Side-chain replacements in an antibody Fv directed at a bacterial virion structural protein

The target was a virion structural protein from bacteria, or possibly one domain of it.

Target sequence: MATNFKNIIAKDVGTQRVAVYTTPAATSTTIIGMNIANLTGSMVDCSVEIGDEASNIGFLVKDMPIAPNSSMKPIGKGEKIVLDATNVLYVTSNQTDSLDVILSIVEIV

Starting Fv, with heavy (HC) and light (LC) chains each numbered sequentially: VH: EVQLVESGGGLVQPGGSLRLSCAASGFTFSDYSIHWVRQAPGKGLEWVASINGYTGYTSYADSVKGRFTISADTSKNTAYLQMNSLRAEDTAVYYCARAFLTPEPGKDPSYYLDYWGQGTLVTVSS VL: DIQMTQSPSSLSASVGDRVTITCRASQSIYDDLAWYQQKPGKAPKLLIYSASTLQSGVPSRFSGSRSGTDFTLTISSLQPEDFATYYCQQSYYHSPPYTFGQGTKVEIK

This is the structural model for those sequences.
């Protein structure tokens, strides 16, 4: 059993949904932090989803507005979100090239 | 070196059963899914079933649901396709192939089939 | 189930020609499309994955592109070894079955 601390950066997320992170086989992942920054001078809507291999897909947030020059943290202080093996974390925007995502995780292998 | 070797094909009568094997080597079985794809003589490719090498999760094409069962024995690095209630339309070359489960960052997870076996022929005929 | 409509079903071309084969998905599959080449009596060979990424060892004359649900395989200058049947496959994680197009046979003119 090994514990790996990592961050993942997804730049310029737009209207095409991005798979920011997929938990590898034989791995259990916990999200310890997530920041989503609006890169634009306009209000931008952000959606964050988790899906599994059985096609159960749920929203952490859906169409959440992020003010100009601002960021949003969809995971509260002290909250932990588990991503089981093969789970996927997605981010989508309503505007092209509008969001940067920084994800902090712990992988237990 | 990655290898996938199918076996167990042959001639069988309608209503009969066969079990196909896909012996894998050269890779960590639990990092991949195994897929069965068939090709009827002179026809195109048809996806049949898949099994996740780590979780054991299975999926099937509608044409084989309830008749075919995919399974794996991770200690032997081998996947199986149990085919029951066979019909003439199941006549095909059956390929096994693998798909990598963990995509590059920023890519959607997907099942592209990067290595294929040579195929084994199943003929269902009276 | 996602339907993959591949066209044309066959084509005749001369060595050196630019060849284009298309697939249309019945719903969004993002970039989760692969292209395969199959020669008679052989197993298929992966050419392109993630719509546009060349598999290792595949000649650079092969390319793939996406526009919405329309996907294109292009051979920029057809070679004698490229006479084969080509298949697309949708591989969107959350939408099994992972269906193939019906194939395109590329023949010598």
């Amino acid at each position: 059993m090994a514990t790996n601390f990592k961050n993942i950066i997804a730049k310029d997320v737009g209207t095409q949904r991005v798979a920011v992170y997929t938990t590898p086989a034989a791995t259990s992942t916990t999200i310890i932090g997530m920041n989503i920054a609006n890169l634009t001078g306009s209000m931008v809507d952000c959606s964050v989803e988790i899906g599994d291999e059985a096609s159960n897909i749920g929203f952490l947030v859906k169409d959440m507005p992020i003010a100009p020059n601002s960021s949003m943290k969809p995971i509260g202080k002290g909250e932990k979100i588990v991503l089981d093996a093969t789970n996927v974390l997605y981010v989508t925007s309503n505007q092209t090239d509008s969001l940067d995502v920084i994800l902090s995780i712990v992988e237990i292998v | 070196e990655v290898q996938l070797v199918e076996s167990g094909g042959g001639l069988v009568q309608p209503g009969g059963s066969l079990r196909l094997s896909c012996a894998a080597s050269g890779f960590t079985f639990s990092d991949y899914s195994i897929h069965w794809v068939r090709q009827a003589p002179g026809k195109g490719l048809e996806w049949v079933a898949s099994i996740n090498g780590y979780t054991g999760y299975t999926s099937y094409a509608d044409s084989v649901k309830g008749r075919f069962t995919i399974s794996a024995d991770t200690s032997k690095n081998t996947a199986y396709l149990q085919m029951n209630s066979l019909r003439a339309e199941d006549t095909a070359v059956y390929y096994c192939a693998r798909a990598f489960l963990t995509p590059e960052p920023g890519k959607d997870p997907s099942y592209y089939l990067d290595y294929w076996g040579q195929g084994t022929l199943v003929t269902v005929s009276s | 189930d996602i339907q993959m409509t591949q066209s044309p079903s066959s084509l005749s071309a001369s060595v050196g020609d630019r060849v284009t084969i298309t697939c249309r998905a019945s719903q969004s599959i993002y970039d989760d499309l692969a292209w395969y080449q199959q020669k008679p009596g052989k197993a298929p060979k992966l050419l392109i994955y993630s719509a546009s990424t060349l598999q290792s060892g595949v000649p650079s004359r092969f390319s793939g592109s996406r526009s919405g649900t329309d996907f294109t395989l292009t051979i920029s200058s057809l070679q004698p070894e490229d006479f084969a049947t080509y298949y697309c496959q949708q591989s969107y994680y959350h939408s099994p079955p992972y269906t193939f197009g019906q194939g395109t046979k590329v023949e010598i003119k």

All structures and binding outcomes were predicted by modelling, and none was measured.

1. The first variant was HC T102W + HC P109D + LC H94F. In the starting design, the initial reference, HC T102 lay against target P24 and HC P109 against target V88, while LC H94 hydrogen-bonded to target D52, S55 and Y90. The predicted interaction lost much of its strength. The variant could not be placed reliably on the target. A charge beside valine or the loss of histidine's polar atoms may have been responsible.

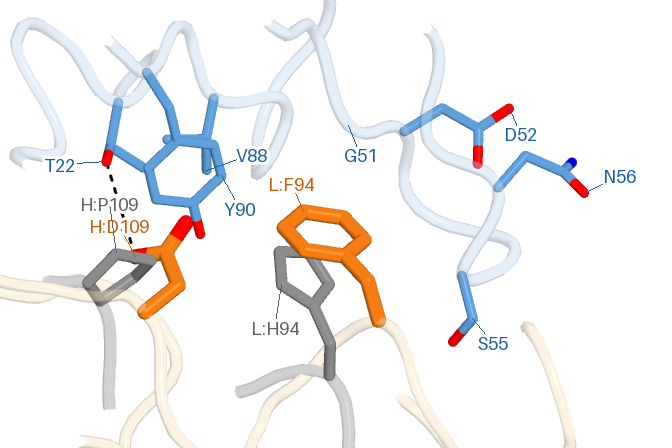
LC H94F and HC P109D near target D52, S55, V88 and Y90, with old side chains gray, new ones orange and target residues blue. These views use one predicted model apiece and draw its polar contacts as dashes; the text counts only contacts that most of the models share.

2. HC D108E + LC H94R lengthened an aspartate that grazed target R17, A19 and Y90, and replaced the same hydrogen-bonding histidine. Predicted affinity decreased relative to the reference. The binding geometry was again uncertain, so neither replacement could be singled out.

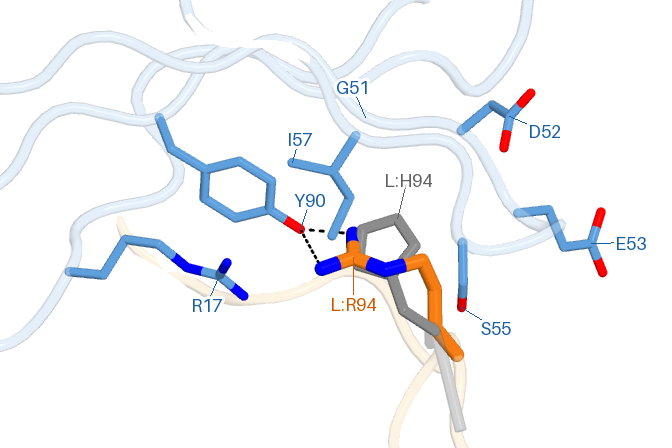
LC H94R near target R17, D52, S55 and Y90.

3. In HC P103T + LC D32N, the original CDR-H3 proline rested on target T22, and the CDR-L1 aspartate had no lasting contact. These replacements improved predicted binding, and the variant became the reference. HC T103 still met target T22, and LC N32 made no steady contact. HC L101, P109 and Y111 gained contacts with target T86, T22 and E53, respectively, while HC T55 lost E53 and HC Y54 lost A25. Removing the proline may have let the loop settle differently.

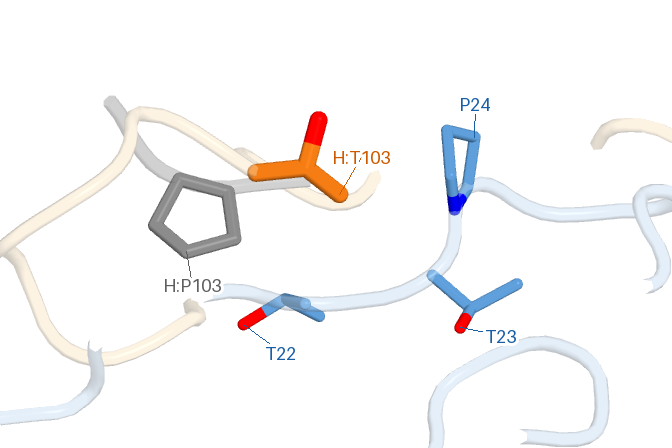
HC P103T beside target T22, T23 and P24.

4. HC S30L + HC Y54L altered a serine that brushed target A25 and A26 and a CDR-H2 tyrosine lying on target A26 and A85. The computed outcome was essentially no change, and the reference was kept. HC L30 had no steady contact and HC L54 only skimmed target A85, suggesting that this edge contributed little.

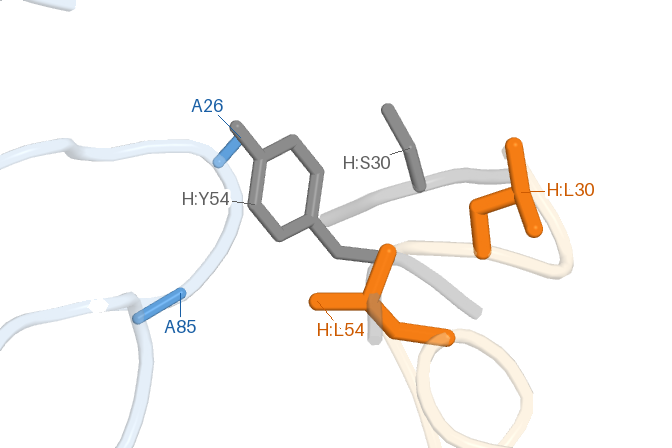
HC Y54L and HC S30L near target A26 and A85.

5. HC G106F + HC D108E + LC S95G changed a glycine whose backbone hydrogen-bonded to that of target A19, an aspartate just reaching target A19 and Y90, and a serine with no stable contact. The modelled interaction gained strength, and this variant became the reference. HC F106 kept the backbone bond and covered target I8, I9, A10, V18 and V20. HC E108 formed a salt bridge with target R17 and hydrogen-bonded to Y90, while LC G95 made no steady contact. Burial of a hydrophobic strand surface and glutamate's longer reach probably both helped.

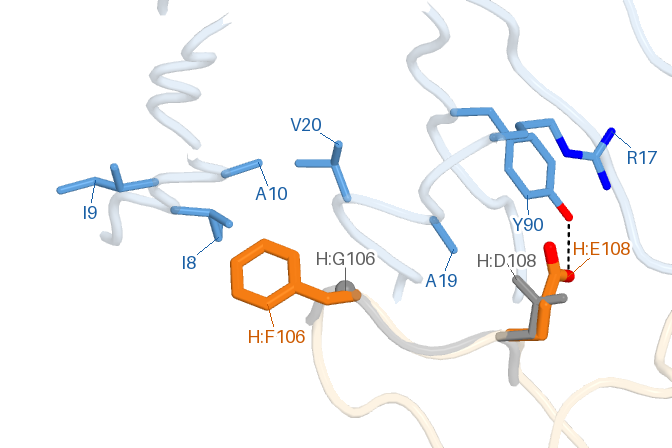
HC G106F and HC D108E with target I8, I9, A10, R17, V20 and Y90.

6. In HC D31N + HC Y54H + HC P109L, the outgoing aspartate lightly touched target A25 and A26, the tyrosine met A26 and A85, and the proline sat on T22 and V88. Predicted affinity fell steeply from that of the reference. No dependable complex emerged. Both variants lacking HC P109 had fared poorly, hinting that its compact ring shaped the loop, though neither tested it alone.

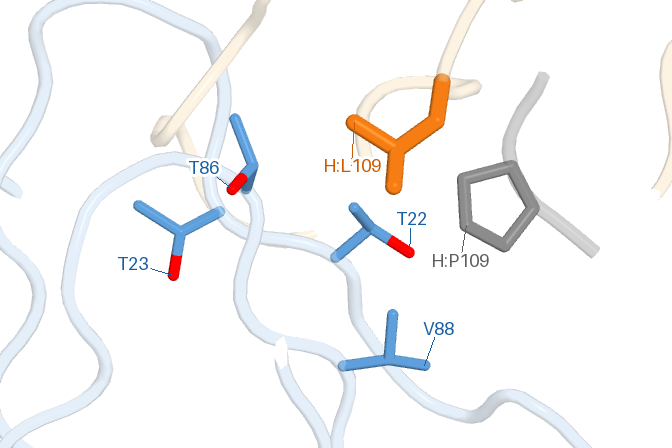
HC P109L near target T22, T86 and V88, with the variant superimposed on the earlier design's pose.

7. HC Y54I + HC E108N + LC Y92L replaced the tyrosine on target A26 and A85, the glutamate bound to target R17 and Y90, and a tyrosine at the fringe of R17. The result was a large decline in predicted binding. HC I54 met target A25, LC L92 lost contact, and HC N108 only grazed target A19 and Y90. The shorter, neutral asparagine could not form the salt bridge, which was the likeliest cost.

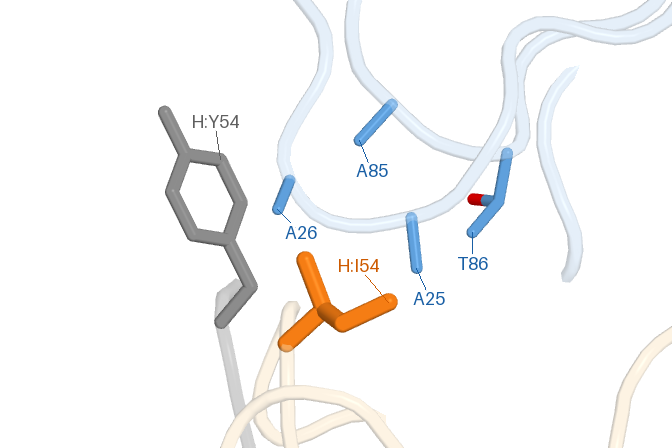
HC Y54I near target A25, A26 and A85.

8. HC S110G + LC H94R changed a serine without steady contact and the CDR-L3 histidine, which hydrogen-bonded to target S55 and Y90 and lay against I57. The computed outcome was a large improvement, and the variant became the reference. LC R94 stretched across target E53, S55, I57 and Y90 and hydrogen-bonded to Y90 and the D52 backbone, despite the nearby positive charge of target R17. HC G110 made no steady contact but may have relaxed the loop. Since arginine had accompanied a decline in variant 2, its value probably depended on the surrounding sequence.

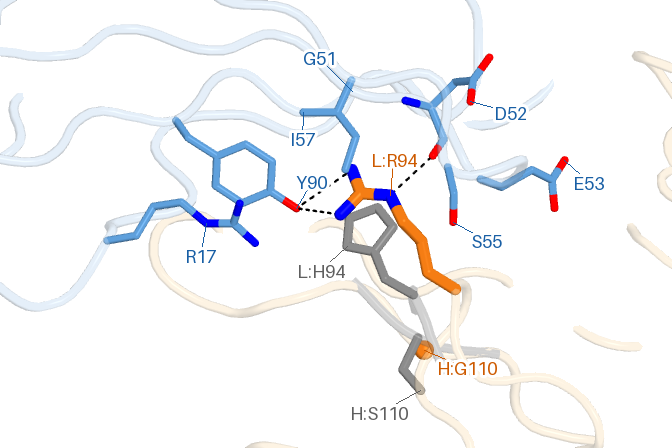
LC H94R and HC S110G, with target R17, D52, E53, I57 and Y90.

9. HC L101T + LC Y93F altered a leucine on target T86 and a tyrosine that contacted target D52, E53, T86 and V88 and hydrogen-bonded to the T86 backbone. The predicted interaction was far weaker than that of the reference. HC T101 scarcely reached target T86, and LC F93 kept only its packing on E53 and T86. The missing hydroxyl and the smaller HC side chain probably loosened the fit around T86.

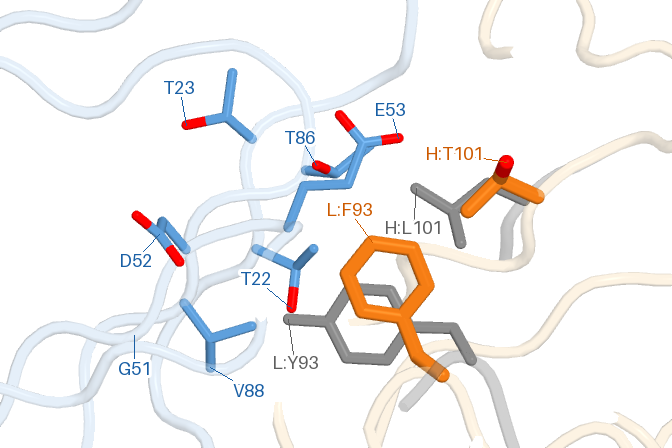
LC Y93F and HC L101T near target D52, E53, T86 and V88.

10. In HC N52H + LC R94K, the original asparagine hydrogen-bonded to target E53, and the arginine to target Y90 and the D52 backbone. Modelled affinity decreased sharply against the reference. HC H52 met target A25 and T86 instead. LC K94 touched E53 and stayed near target R17 but lost arginine's hydrogen bonds. Positive charge alone seemed a poor substitute for the guanidinium group, although the HC replacement may have shared the cost.

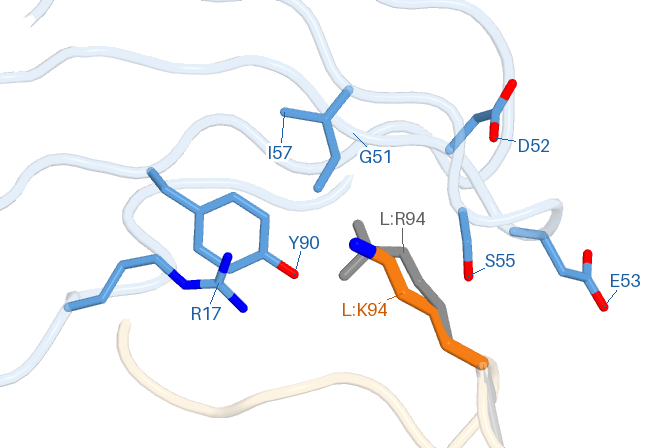
LC R94K near target R17, D52, E53 and Y90.

11. HC T103Y + HC Y111R replaced the threonine, now resting on target T22 and P24, and a tyrosine hydrogen-bonded to target E53. A large decline in predicted binding followed. HC Y103 kept the same partners, and HC R111 formed a salt bridge with E53. However, HC N52 and LC R94 lost their packing on E53, and R94 also its packing on target Y90. The new arginine may have competed for an already engaged glutamate.

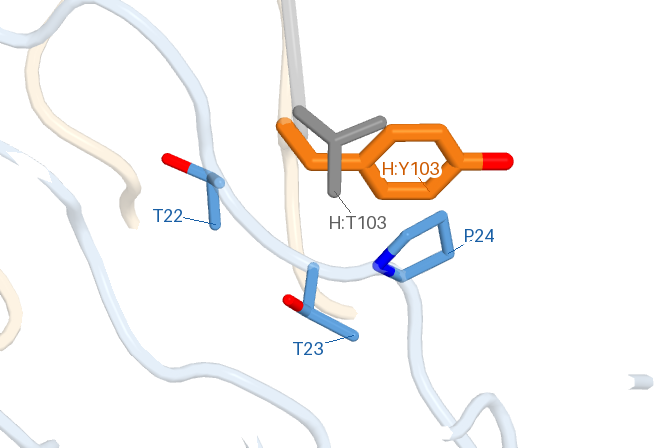
HC T103Y beside target T22, T23 and P24.

12. HC T103Q + HC E108Y changed the same threonine on target T22 and P24, together with the glutamate paired with target R17 and Y90. The computed outcome was a steep decline. HC Q103 retained its partners. HC Y108 hydrogen-bonded to R17 and lay on target A19 and Y90, while LC R94 lost Y90. As in variant 7, removing the negative charge appeared costly, perhaps because it had offset the neighbouring arginines.

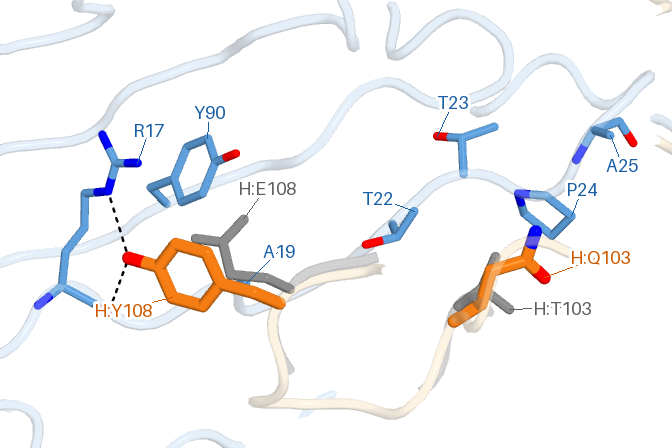
HC E108Y and HC T103Q with target R17, A19, T22, P24 and Y90.

13. HC T103P + HC F106G + LC R94H restored starting residues in place of the threonine on target T22 and P24, the phenylalanine on target I8 to A10 and V20, and the arginine spanning target D52 to Y90. The predicted interaction lost much of the reference's strength. HC P103 met only T22, HC G106 kept only the backbone bond to target A19, and LC H94 hydrogen-bonded to target S55 and Y90. The reduced packing probably explained the loss.

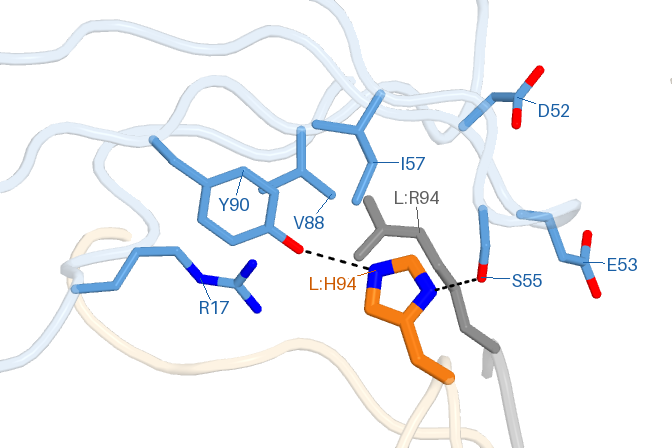
LC R94H near target D52, S55, I57 and Y90.

14. HC S30D + HC D31W replaced CDR-H1 residues that both skirted target A25 and A26. Predicted affinity was roughly maintained, and the reference was kept. HC D30 brushed A26, and HC W31 lay on target A26 and V109. Added packing at this rim apparently counted for little.

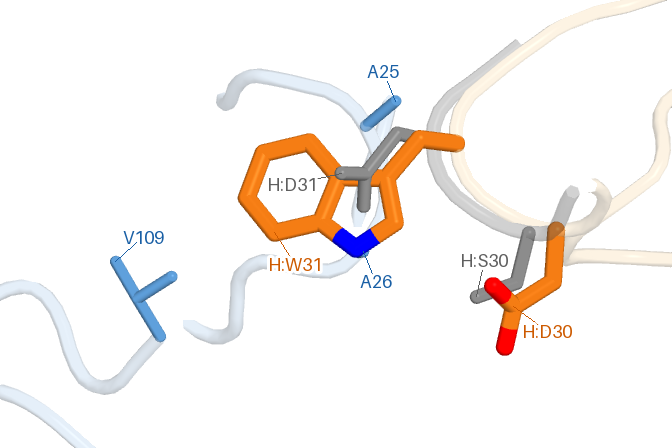
HC D31W and HC S30D near target A25, A26 and V109.

15. HC D31E + HC Y111F changed the aspartate bordering target A25 and A26 and the tyrosine hydrogen-bonded to target E53. No appreciable shift in binding was predicted, and the reference stood. HC E31 remained peripheral, and HC F111 packed against E53, suggesting that the hydroxyl was dispensable.

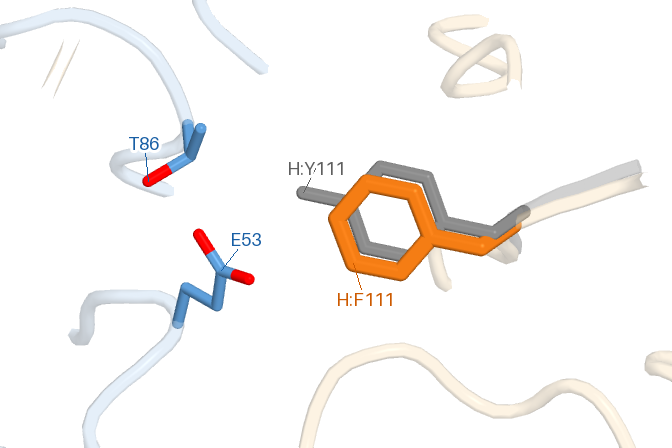
HC Y111F near target E53 and T86.

The best design was variant 8, with a confidently modelled interface and far stronger predicted binding than the starting Fv. It carried HC P103T + G106F + D108E + S110G and LC D32N + H94R + S95G.

Final sequence: VH: EVQLVESGGGLVQPGGSLRLSCAASGFTFSDYSIHWVRQAPGKGLEWVASINGYTGYTSYADSVKGRFTISADTSKNTAYLQMNSLRAEDTAVYYCARAFLTTEPFKEPGYYLDYWGQGTLVTVSS VL: DIQMTQSPSSLSASVGDRVTITCRASQSIYDNLAWYQQKPGKAPKLLIYSASTLQSGVPSRFSGSRSGTDFTLTISSLQPEDFATYYCQQSYYRGPPYTFGQGTKVEIK

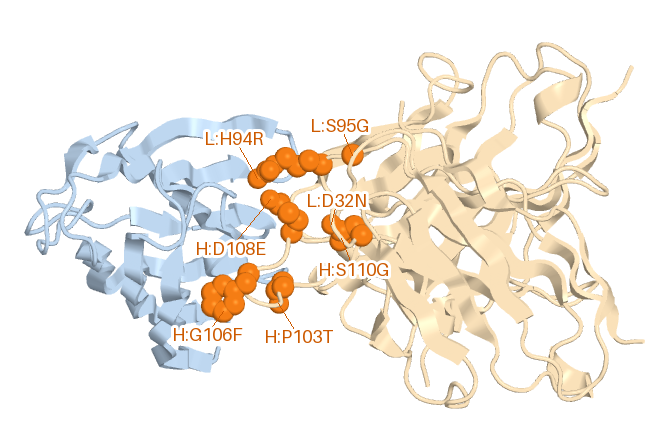
The final complex, with the target pale blue, the binder pale orange and side chains differing from the start as orange spheres.

The predictions favoured an interface carried mainly by CDR-H3 and CDR-L3, although no replacement was tested alone. They favoured an aromatic ring at HC 106 over target I8 to A10 and V20, and glutamate at HC 108 facing target R17 and Y90. In that setting, with glycine at HC 110, arginine at LC 94 suited target Y90 and the D52 backbone. LC Y93 and HC L101 were best retained around target T86, HC N52 at target E53, and compact HC T103 and P109 against target T22. HC 111 accepted tyrosine or phenylalanine, and HC 30 and 31 tolerated varied side chains without predicted gain. The models argued against neutral residues at HC 108, lysine at LC 94, larger side chains at HC 103, loss of the LC Y93 hydroxyl, and arginine at HC 111, even with its salt bridge to target E53.